# Designing a minibinder against chorismate lyase

The target is chorismate lyase from Microvirgula.

Target sequence: MTSLPDWQSAVPADCAYPDWLSEQGSLTARLLATGHAFAVELQALEATVPRADEAACLGIASDSVVLMRQVRLTLDGVAVIAARSLSADDGWRAVLDRGGRSLGYSLFGDDNDILRGPLEYATLSAGQALHPGDGPSLFARRSSFVRHGGRLLVQEVFLPALTGFLP

Starting binder: MSMYLFAYRIFRQGMEPDEALFYVFKAYEGGRRPRGMSEEEWREFKRDVKEEAPDFKRMSFEEKREFFLRKMKKYHPEEYEEFMRRR

Backbone model:
């Protein structure tokens, strides 16, 4: 059984890059500003059943079916962020169906109709949900977006390689 | 590199022109000088904004785009032509 992330409202005190983890604006713009070649690599786009913590955040039953989009954000071909996005809402389906295109730009044009919830943070140990496997603890964040009553959950894991690209 | 060439570089990496502009504007509004841009190049863009788009942050995307592309065409006409060919 995989343990679930312990989501908290405060940036973990031991995070060496709190300004990156708590970026309130565009994480993609921040990655682009590093000057490294940025890409979005689609890993999965599929129907799935959410984890209990995901279902609770989305306000849906734990046996609900959601559309799930998994991507890696890369700098110079090296994965630095793993992102998992979920929604049960048909309106959000069109946004997620853009595949490898960046999510931030996909939301552009409806900004006045979108309410973003607060960021929450977790420290992921190896073996926990969202952790990519073995290795050191990693930091993750999540937030939700509400548009026309439908909710999207976005979860981002900050991968070990990111530290080599920080200014 | 200038802010205009930063947008061009992002486009050359495979991003659509308007998507590249979207993220360049977000980086600028967040106060993020791109790596590889000198302090002088950053100040030059800030001067262009002050002189020709002084209410930049409150401008629509289309207004920001018009300002940016006019300057890009002026300073980097060959890159501008490539940037605009992708519709």
């Amino acid at each position: 059984m995989t343990s679930l992330p312990d989501w908290q409202s405060a940036v973990p005190a031991d995070c060496a890059y709190p300004d990156w983890l708590s970026e309130q604006g565009s994480l993609t713009a921040r990655l682009l500003a590093t000057g490294h070649a940025f890409a979005v690599e689609l890993q999965a786009l599929e129907a799935t059943v959410p984890r209990a913590d995901e279902a609770a955040c989305l306000g849906i039953a734990s046996d609900s079916v959601v559309l799930m989009r998994q991507v890696r954000l890369t700098l110079d071909g090296v994965a630095v962020i793993a992102a998992r996005s979920l929604s049960a809402d048909d309106g959000w389906r069109a946004v997620l169906d853009r595949g490898g295109r960046s999510l931030g730009y996909s939301l552009f044009g409806d900004d006045n109709d979108i309410l973003r919830g607060p960021l929450e943070y977790a420290t992921l140990s190896a073996g926990q949900a969202l952790h990519p496997g073995d290795g050191p603890s990693l930091f993750a964040r999540r937030s939700s977006f509400v548009r026309h009553g439908g909710r999207l959950l976005v979860q981002e894991v900050f991968l070990p390689a990111l530290t080599g690209f920080l200014p | 590199m200038s802010m205009y060439l930063f947008a061009y570089r992002i486009f050359r990496q495979g991003m659509e022109p308007d998507e590249a502009l979207f993220y360049v504007f977000k980086a600028y509004e967040g106060g993020r000088r791109p790596r590889g841009m000198s302090e002088e190049e950053w100040r030059e863009f800030k001067r262009d904004v002050k002189e020709e788009a002084p209410d930049f942050k409150r401008m629509s995307f289309e207004e920001k785009r018009e300002f940016f592309l006019r300057k890009m065409k002026k300073y980097h006409p060959e890159e501008y032509e490539e940037f605009m060919r992708r519709r």

Nothing here rests on experiment: every structure and binding outcome is a computed prediction.

## The second helix, the loop after it and their surroundings

The first variant takes the starting binder as its parent and carries Glu19→Tyr, Lys26→Ile and Arg35→His. Binder Glu19 hydrogen-bonds to target Ser102 and rests on target Tyr105, while Lys26 meets target Ser26. Arg35 lies against target Thr34 and makes a backbone-to-backbone hydrogen bond with target Ala33. What do these substitutions do to the strength of the complex?

Result: They are predicted to weaken it greatly. No reliable bound arrangement emerges, so the new contacts are unknown. Replacing the carboxylate at position 19 with a bulky ring is one possible cause.

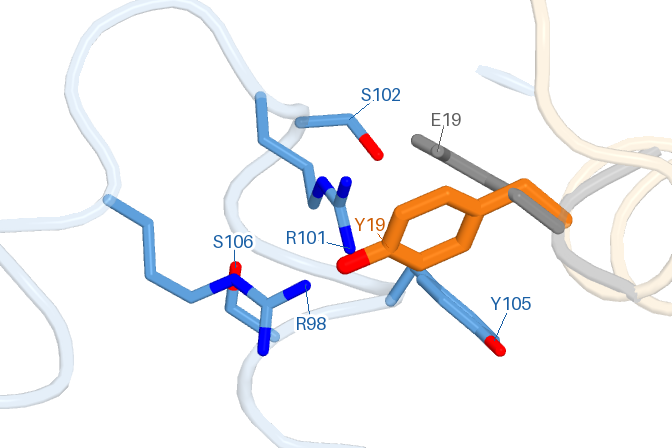
Glu19→Tyr overlaid on the parent's pose near target Ser102 and Tyr105, with the old side chain gray, the new one orange and target residues blue. Dashes in these pictures mark polar contacts in a single prediction; the description keeps to bonds found in a majority of the models.

Binder Asp18 only grazes target Tyr105, and Arg35 sits by target Ala33 and Thr34. In what direction, if any, would Asp18→Leu and Arg35→Thr move binding?

Result: Sharply downward, in the prediction. Both substitutions remove a charge, but the binder cannot be placed with confidence, so no contacts explain the drop.

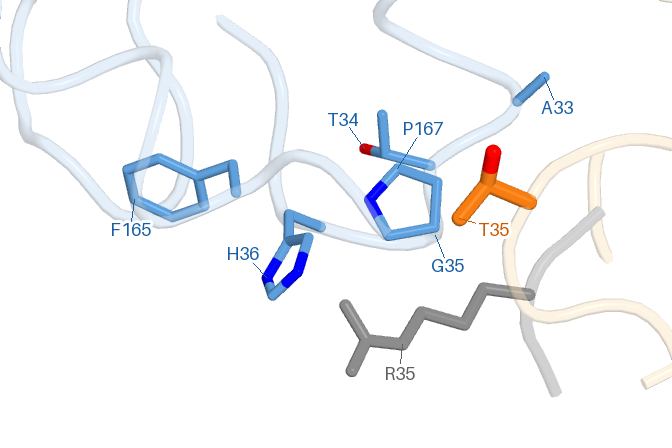
Arg35→Thr beside target Ala33 and Thr34.

Glu29→Arg reverses a charge on the binder's second helix, and Lys71→Ile removes one from its fourth. Neither original residue touches the target consistently. What is the net effect on binding?

Result: A large predicted loss, with no settled binding mode. Residues away from the interface may matter by supporting the binder's own fold.

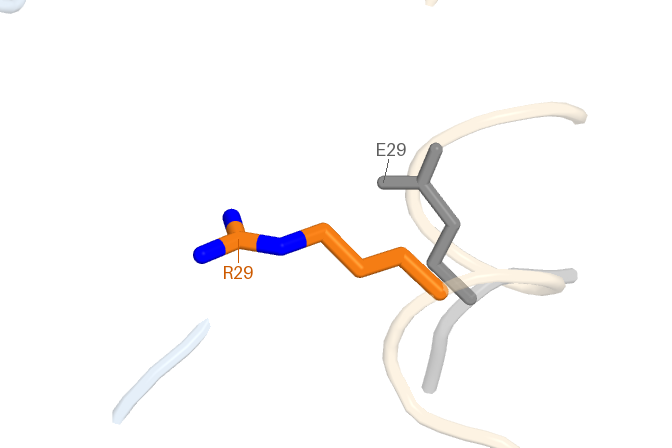
Glu29→Arg overlaid on the parent's pose, with no target residue near enough to draw.

Phe6→Val shrinks a first-helix side chain that leans on target Leu32, and Glu19→His replaces the partner of target Ser102. Does this variant bind better than the parent?

Result: No, predicted binding declines steeply, and the binder's placement is uncertain. Valine may fall short of the leucine, and histidine may not reproduce glutamate's hydrogen bond.

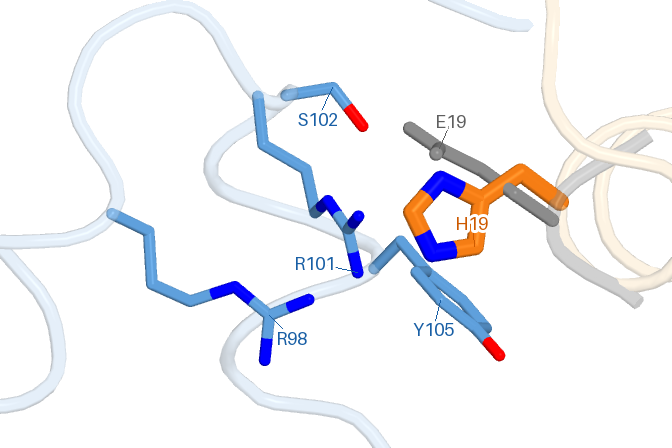
Glu19→His overlaid on the parent's pose near target Arg101, Ser102 and Tyr105.

At the same contacts with target Leu32 and Ser102, Phe6→Tyr adds a hydroxyl and Glu19→Gln turns an acid into an amide. What does this pair do to the strength of the complex?

Result: It greatly weakens the modelled complex, leaving no dependable pose. Glutamine keeps glutamate's shape, so perhaps the charge matters near target Arg101, or the added hydroxyl suits the leucine poorly.

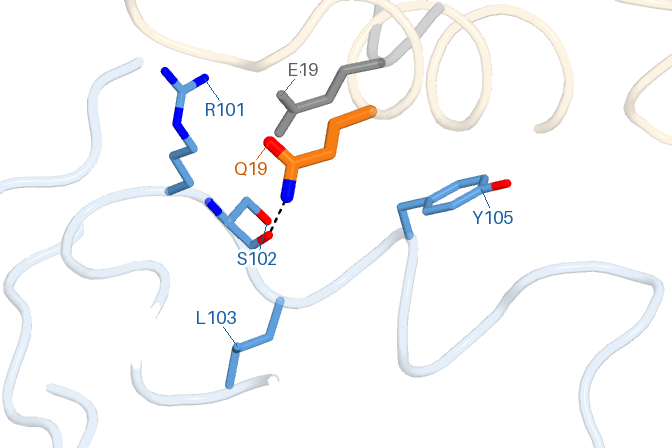
Glu19→Gln near target Arg101, Ser102 and Tyr105.

## The binder's loops

Binder Arg32 forms a salt bridge with target Glu23 but lies against the like-charged target Arg30. Arg9 and Pro34 brush target Gly35 and Ala33, respectively. Which way would Arg9→Thr, Arg32→Glu and Pro34→Trp move binding?

Result: Downward, as computed. Glu32 pairs with target Arg30 but now faces target Glu23, apparently trading one repulsion for another. Trp34 covers target Ala33 and Gly35 and hydrogen-bonds to the backbone of target Leu32. Thr9 makes no lasting contact, Met15 leaves target Phe38, and Glu19 loses its bond to target Ser102.

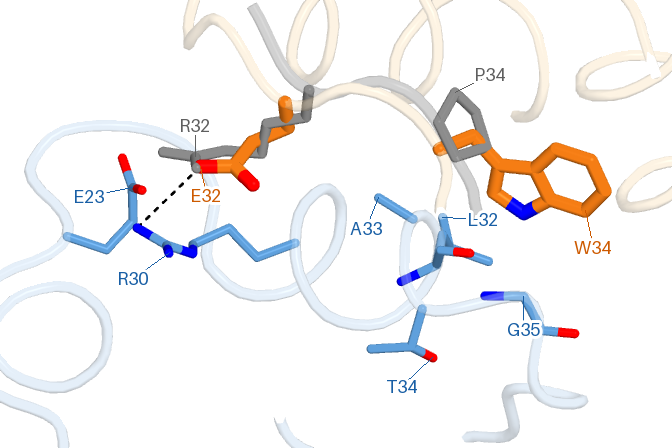
Arg32→Glu and Pro34→Trp near target Glu23, Arg30 and Ala33.

Binder Gln13 rests on target Ala37, Met15 on target Leu32 and Phe38, and Arg35 on target Thr34. What is the net effect of Gln13→Glu, Met15→Lys and Arg35→Gln?

Result: A net loss in predicted binding. Glu13 and Gln35 preserve the old contacts, but Lys15 only skims target Phe38 and Ala39, suggesting that a charge fits this hydrophobic patch poorly. Hydrogen bonds from Glu19 to target Ser102 and from Tyr23 to the backbone of target Tyr105 also disappear.

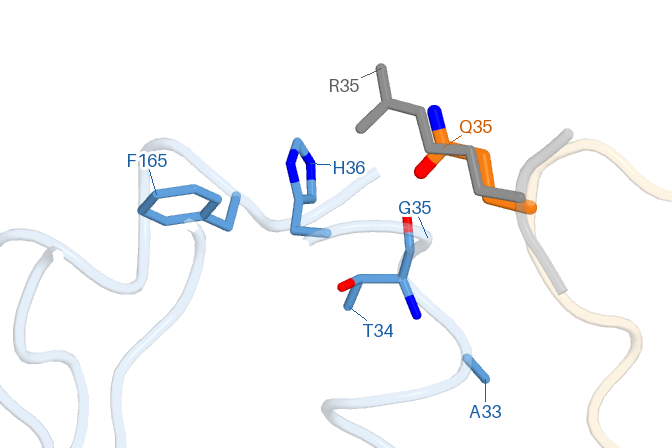
Arg35→Gln beside target Ala33, Thr34 and Gly35.

## The face of the second helix

Binder Tyr23 nestles among target Thr28, Ala29, Leu32, Ser102 and Tyr105, hydrogen-bonding to that serine and to the backbone of target Tyr105. Gln13 touches target Ala37. Do Gln13→Tyr and Tyr23→Phe improve binding over the parent?

Result: No, binding is predicted to fall a long way, and no clear complex forms. Phenylalanine lacks the hydrogen-bonding hydroxyl, a plausible cause, although the larger residue at position 13 may contribute.

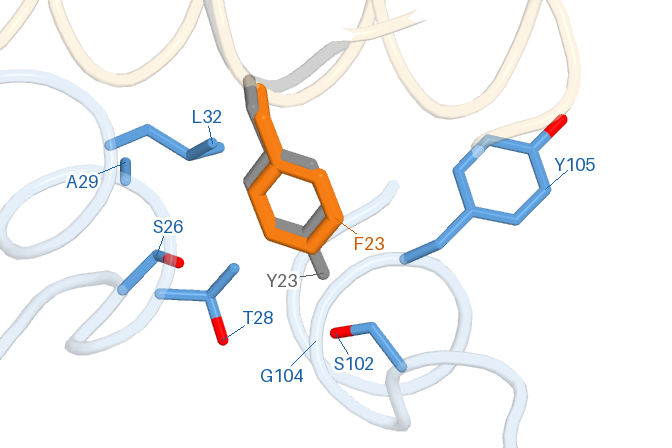
Tyr23→Phe among target Thr28, Leu32, Ser102 and Tyr105.

Binder Glu16 makes a salt bridge with target Arg101, while Ala27 just reaches target Ala29. What do Glu16→Asp and Ala27→Ile do to the strength of the complex?

Result: They strengthen it in the prediction, and this variant becomes the parent. Ile27 fits against target Ala29 and Ala33. Glu19 gains a bond to the backbone of target Ser102, and Arg32 meets target Ala33. Asp16 gives up the salt bridge and merely grazes target Tyr105, while Lys26 leaves target Ser26. Filling the space over the small alanines probably outweighs these losses.

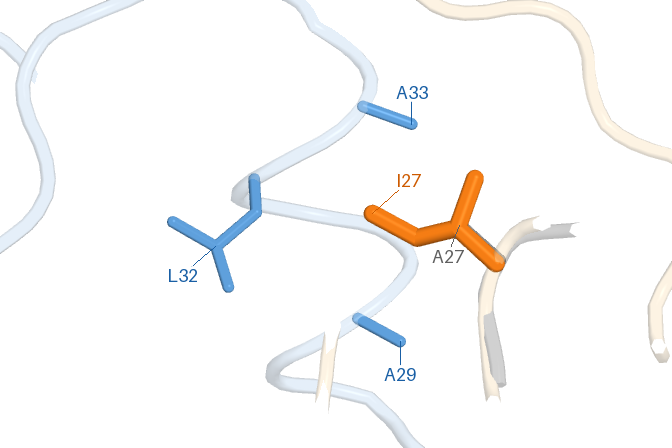
Ala27→Ile facing target Ala29, Leu32 and Ala33.

Binder Glu19 now bonds to target Ser102 while touching target Arg101 and Tyr105. Phe22 lies across target Gly104, Tyr105 and Phe108, and Ile27 covers the target alanines. In what direction would Glu19→Thr, Phe22→Met and Ile27→Thr move binding?

Result: Far downward, by prediction, with no trustworthy pose. Losing polar reach, an aromatic ring and hydrophobic bulk together probably strips too much from this helix.

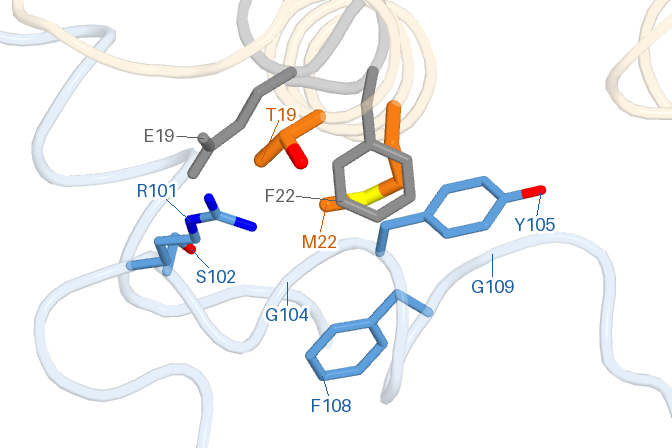
Phe22→Met and Glu19→Thr near target Ser102, Tyr105 and Phe108.

Glu19→Ala removes the carboxylate that engages target Ser102, and Arg35→Gln alters the residue against target Thr34. What is the net effect on binding?

Result: A net loss is expected. Ala19 has no stable contact and Met15 slips off target Leu32, while Gln35 retains the contacts arginine made. That points toward the missing glutamate without isolating it.

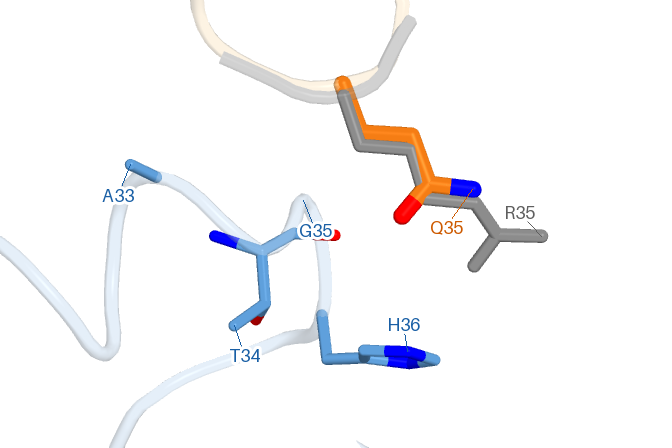
Arg35→Gln next to target Ala33, Thr34 and His36.

Tyr23→Ser shortens the residue reaching target Ser102 and Tyr105, while Ile27→Phe enlarges the one over target Ala29 and Ala33. Is binding better than the parent's?

Result: No, computed binding is much worse, and the binder finds no definite position. Serine's hydroxyl probably cannot reach where tyrosine's does, and phenylalanine may crowd the alanines.

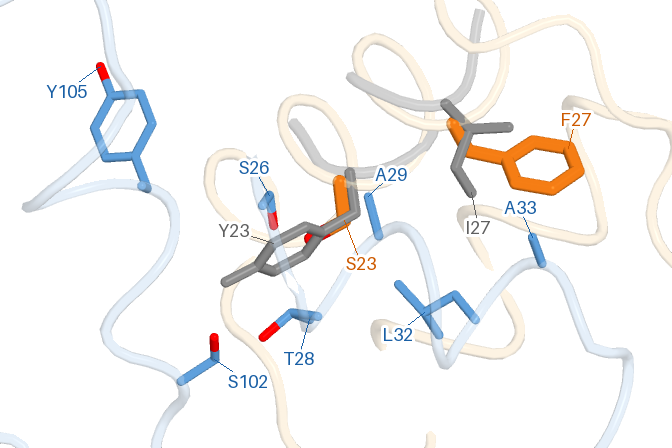
Tyr23→Ser and Ile27→Phe near target Ala29, Ala33 and Ser102.

Binder Tyr23 has target Thr28 and Leu32 among its neighbours, whereas Pro34 scarcely meets target Ala33. What do Tyr23→Lys and Pro34→Ser do to the strength of the complex?

Result: They weaken it severely in the model, and its geometry is unresolved. Lysine would bring a charge into a partly hydrophobic site, and losing proline may loosen the loop.

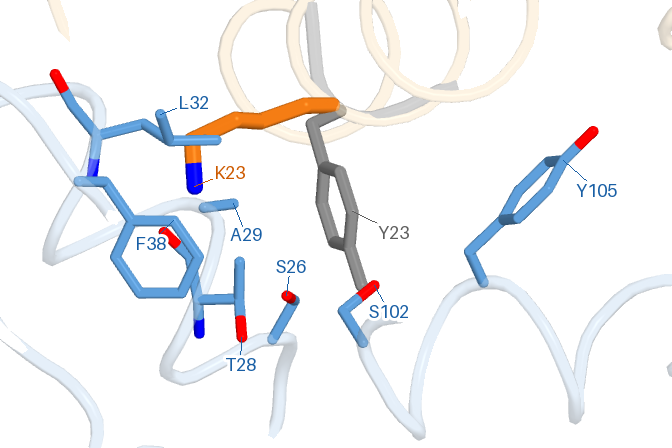
Tyr23→Lys overlaid on the parent's pose near target Thr28, Leu32 and Tyr105.

Asp16→Val changes a light contact with target Tyr105, and Tyr23→Ile puts a branched hydrocarbon in place of the ring beside target Leu32 and Ser102. Which way would binding move?

Result: Steeply downward, according to the prediction, with no convincing bound structure. Together with the other Tyr23 variants, this suggests that hydrophobicity alone is not enough here.

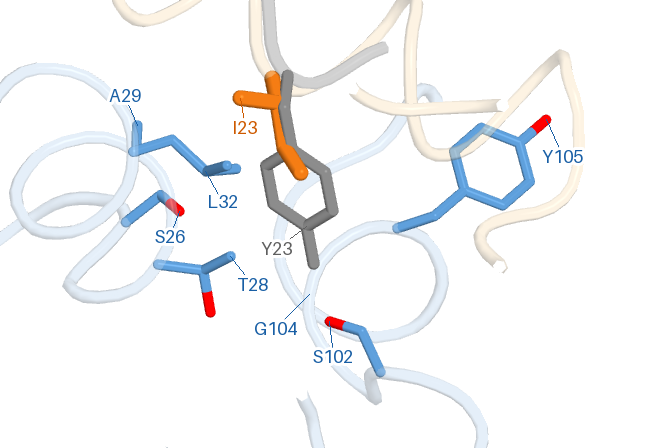
Tyr23→Ile among target Ala29, Leu32, Ser102 and Tyr105.

## The first helix and the flanks of the interface

Binder Arg9 brushes target Gly35, and Gly30 has no regular target partner. Arg32 bridges to target Glu23 while lying against target Arg30 and Ala33. What is the net effect of Arg9→Lys, Gly30→Ser and Arg32→Tyr?

Result: A net gain in predicted binding, and all three pass into the new parent. Tyr32 touches and hydrogen-bonds to both target Glu23 and Arg30, plausibly because a neutral, polar ring can serve opposite charges without repelling either. Lys9 bonds to the backbone of target Gly35, which may also help. Ser30 finds no steady partner, and Glu19 loses its bond to the backbone of target Ser102.

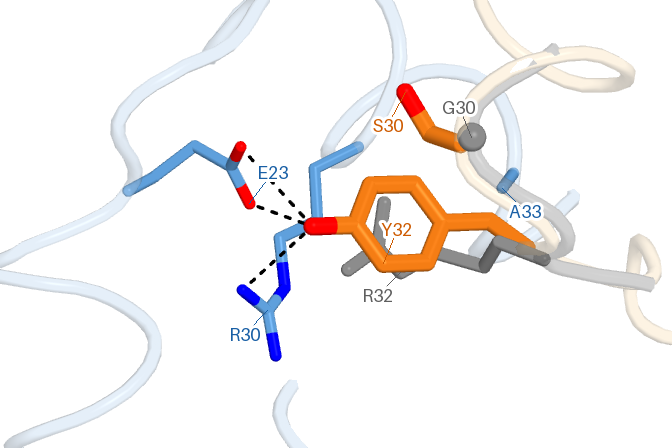
Arg32→Tyr and Gly30→Ser near target Glu23, Arg30 and Ala33.

Lys9→Thr shortens the side chain bonded to target Gly35, and Phe22→Ser removes the ring spanning target Gly104, Tyr105 and Phe108. Does binding improve on the new parent?

Result: No, modelled binding declines greatly. Thr9 disengages, and Ser22 keeps only target Tyr105. Glu19's hydrogen bond and Tyr23's packing with target Ser102 are lost, although Lys26 picks up target Phe108. The missing aromatic surface likely accounts for part of the decline.

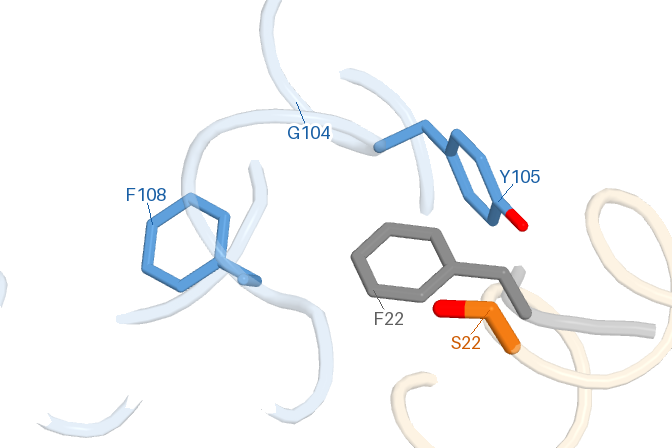
Phe22→Ser opposite target Gly104, Tyr105 and Phe108.

Binder Phe6 now only skims target Leu32 and Ala33, and Arg35 still holds target Ala33 and Thr34. What do Phe6→Leu and Arg35→Tyr do to the strength of the complex?

Result: They are expected to weaken it greatly. Leu6 grazes target Leu32, Tyr35 keeps the old contacts and adds target Pro167, and Tyr32 and Pro34 settle against target Ala33. However, Tyr32 leaves target Glu23 and loses its hydrogen bond to target Arg30. The loop seems to gain packing at the expense of more useful polar contacts.

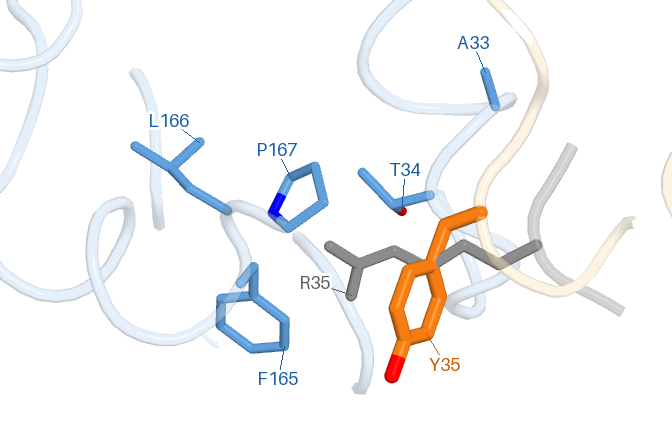
Arg35→Tyr near target Thr34 and Pro167.

Binder Asp16 lightly touches target Tyr105, and Arg35 is bonded through its backbone to target Ala33. In what direction, if any, would Asp16→Glu and Arg35→Glu move binding?

Result: Upward, in the prediction, and both are kept. The restored Glu16 only brushes target Arg101, and Glu35 makes the same contacts as arginine, so contacts do not explain the gain. A more favorable overall charge is one possibility.

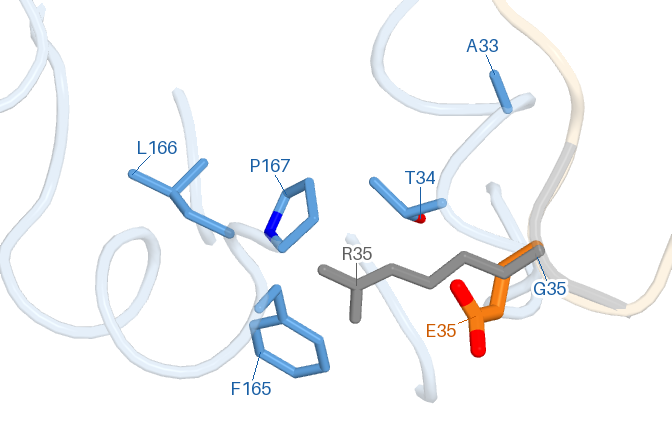
Arg35→Glu near target Ala33, Thr34 and Pro167.

## What this target wants

That last variant is the best overall, with far better predicted binding than the start. It carries Arg9→Lys, Ala27→Ile, Gly30→Ser, Arg32→Tyr and Arg35→Glu.

Final binder: MSMYLFAYKIFRQGMEPDEALFYVFKIYESGYRPEGMSEEEWREFKRDVKEEAPDFKRMSFEEKREFFLRKMKKYHPEEYEEFMRRR

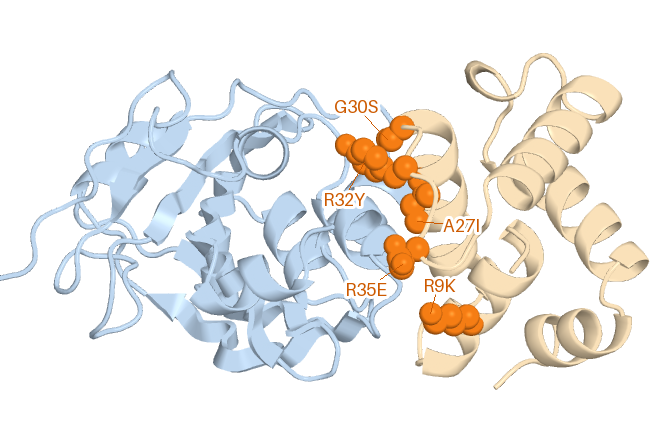
The final complex, with the target pale blue, the binder pale orange and side chains that differ from the start as orange spheres.

The predictions favor a second helix with glutamate at 19 to hydrogen-bond to target Ser102, an aromatic ring at 22 over target Tyr105 and Phe108, and tyrosine at 23 for both packing and hydrogen bonding. A branched hydrophobic residue at 27 covers target Ala29 and Ala33.

Around that core, they favor hydrophobic Ile10 and Met15 against target Leu32, a lysine at 9 reaching target Gly35, and tyrosine at 32 between target Glu23 and Arg30. Binder position 35 hydrogen-bonds through its backbone and accommodates glutamate, though its side chain cannot be assumed to be freely exchangeable.

The predictions discourage replacing binder Glu19 or Tyr23, removing the ring at 22, putting lysine at 15, or sacrificing Tyr32's hydrogen bonds for extra packing. Because every variant combines substitutions, these preferences remain inferences.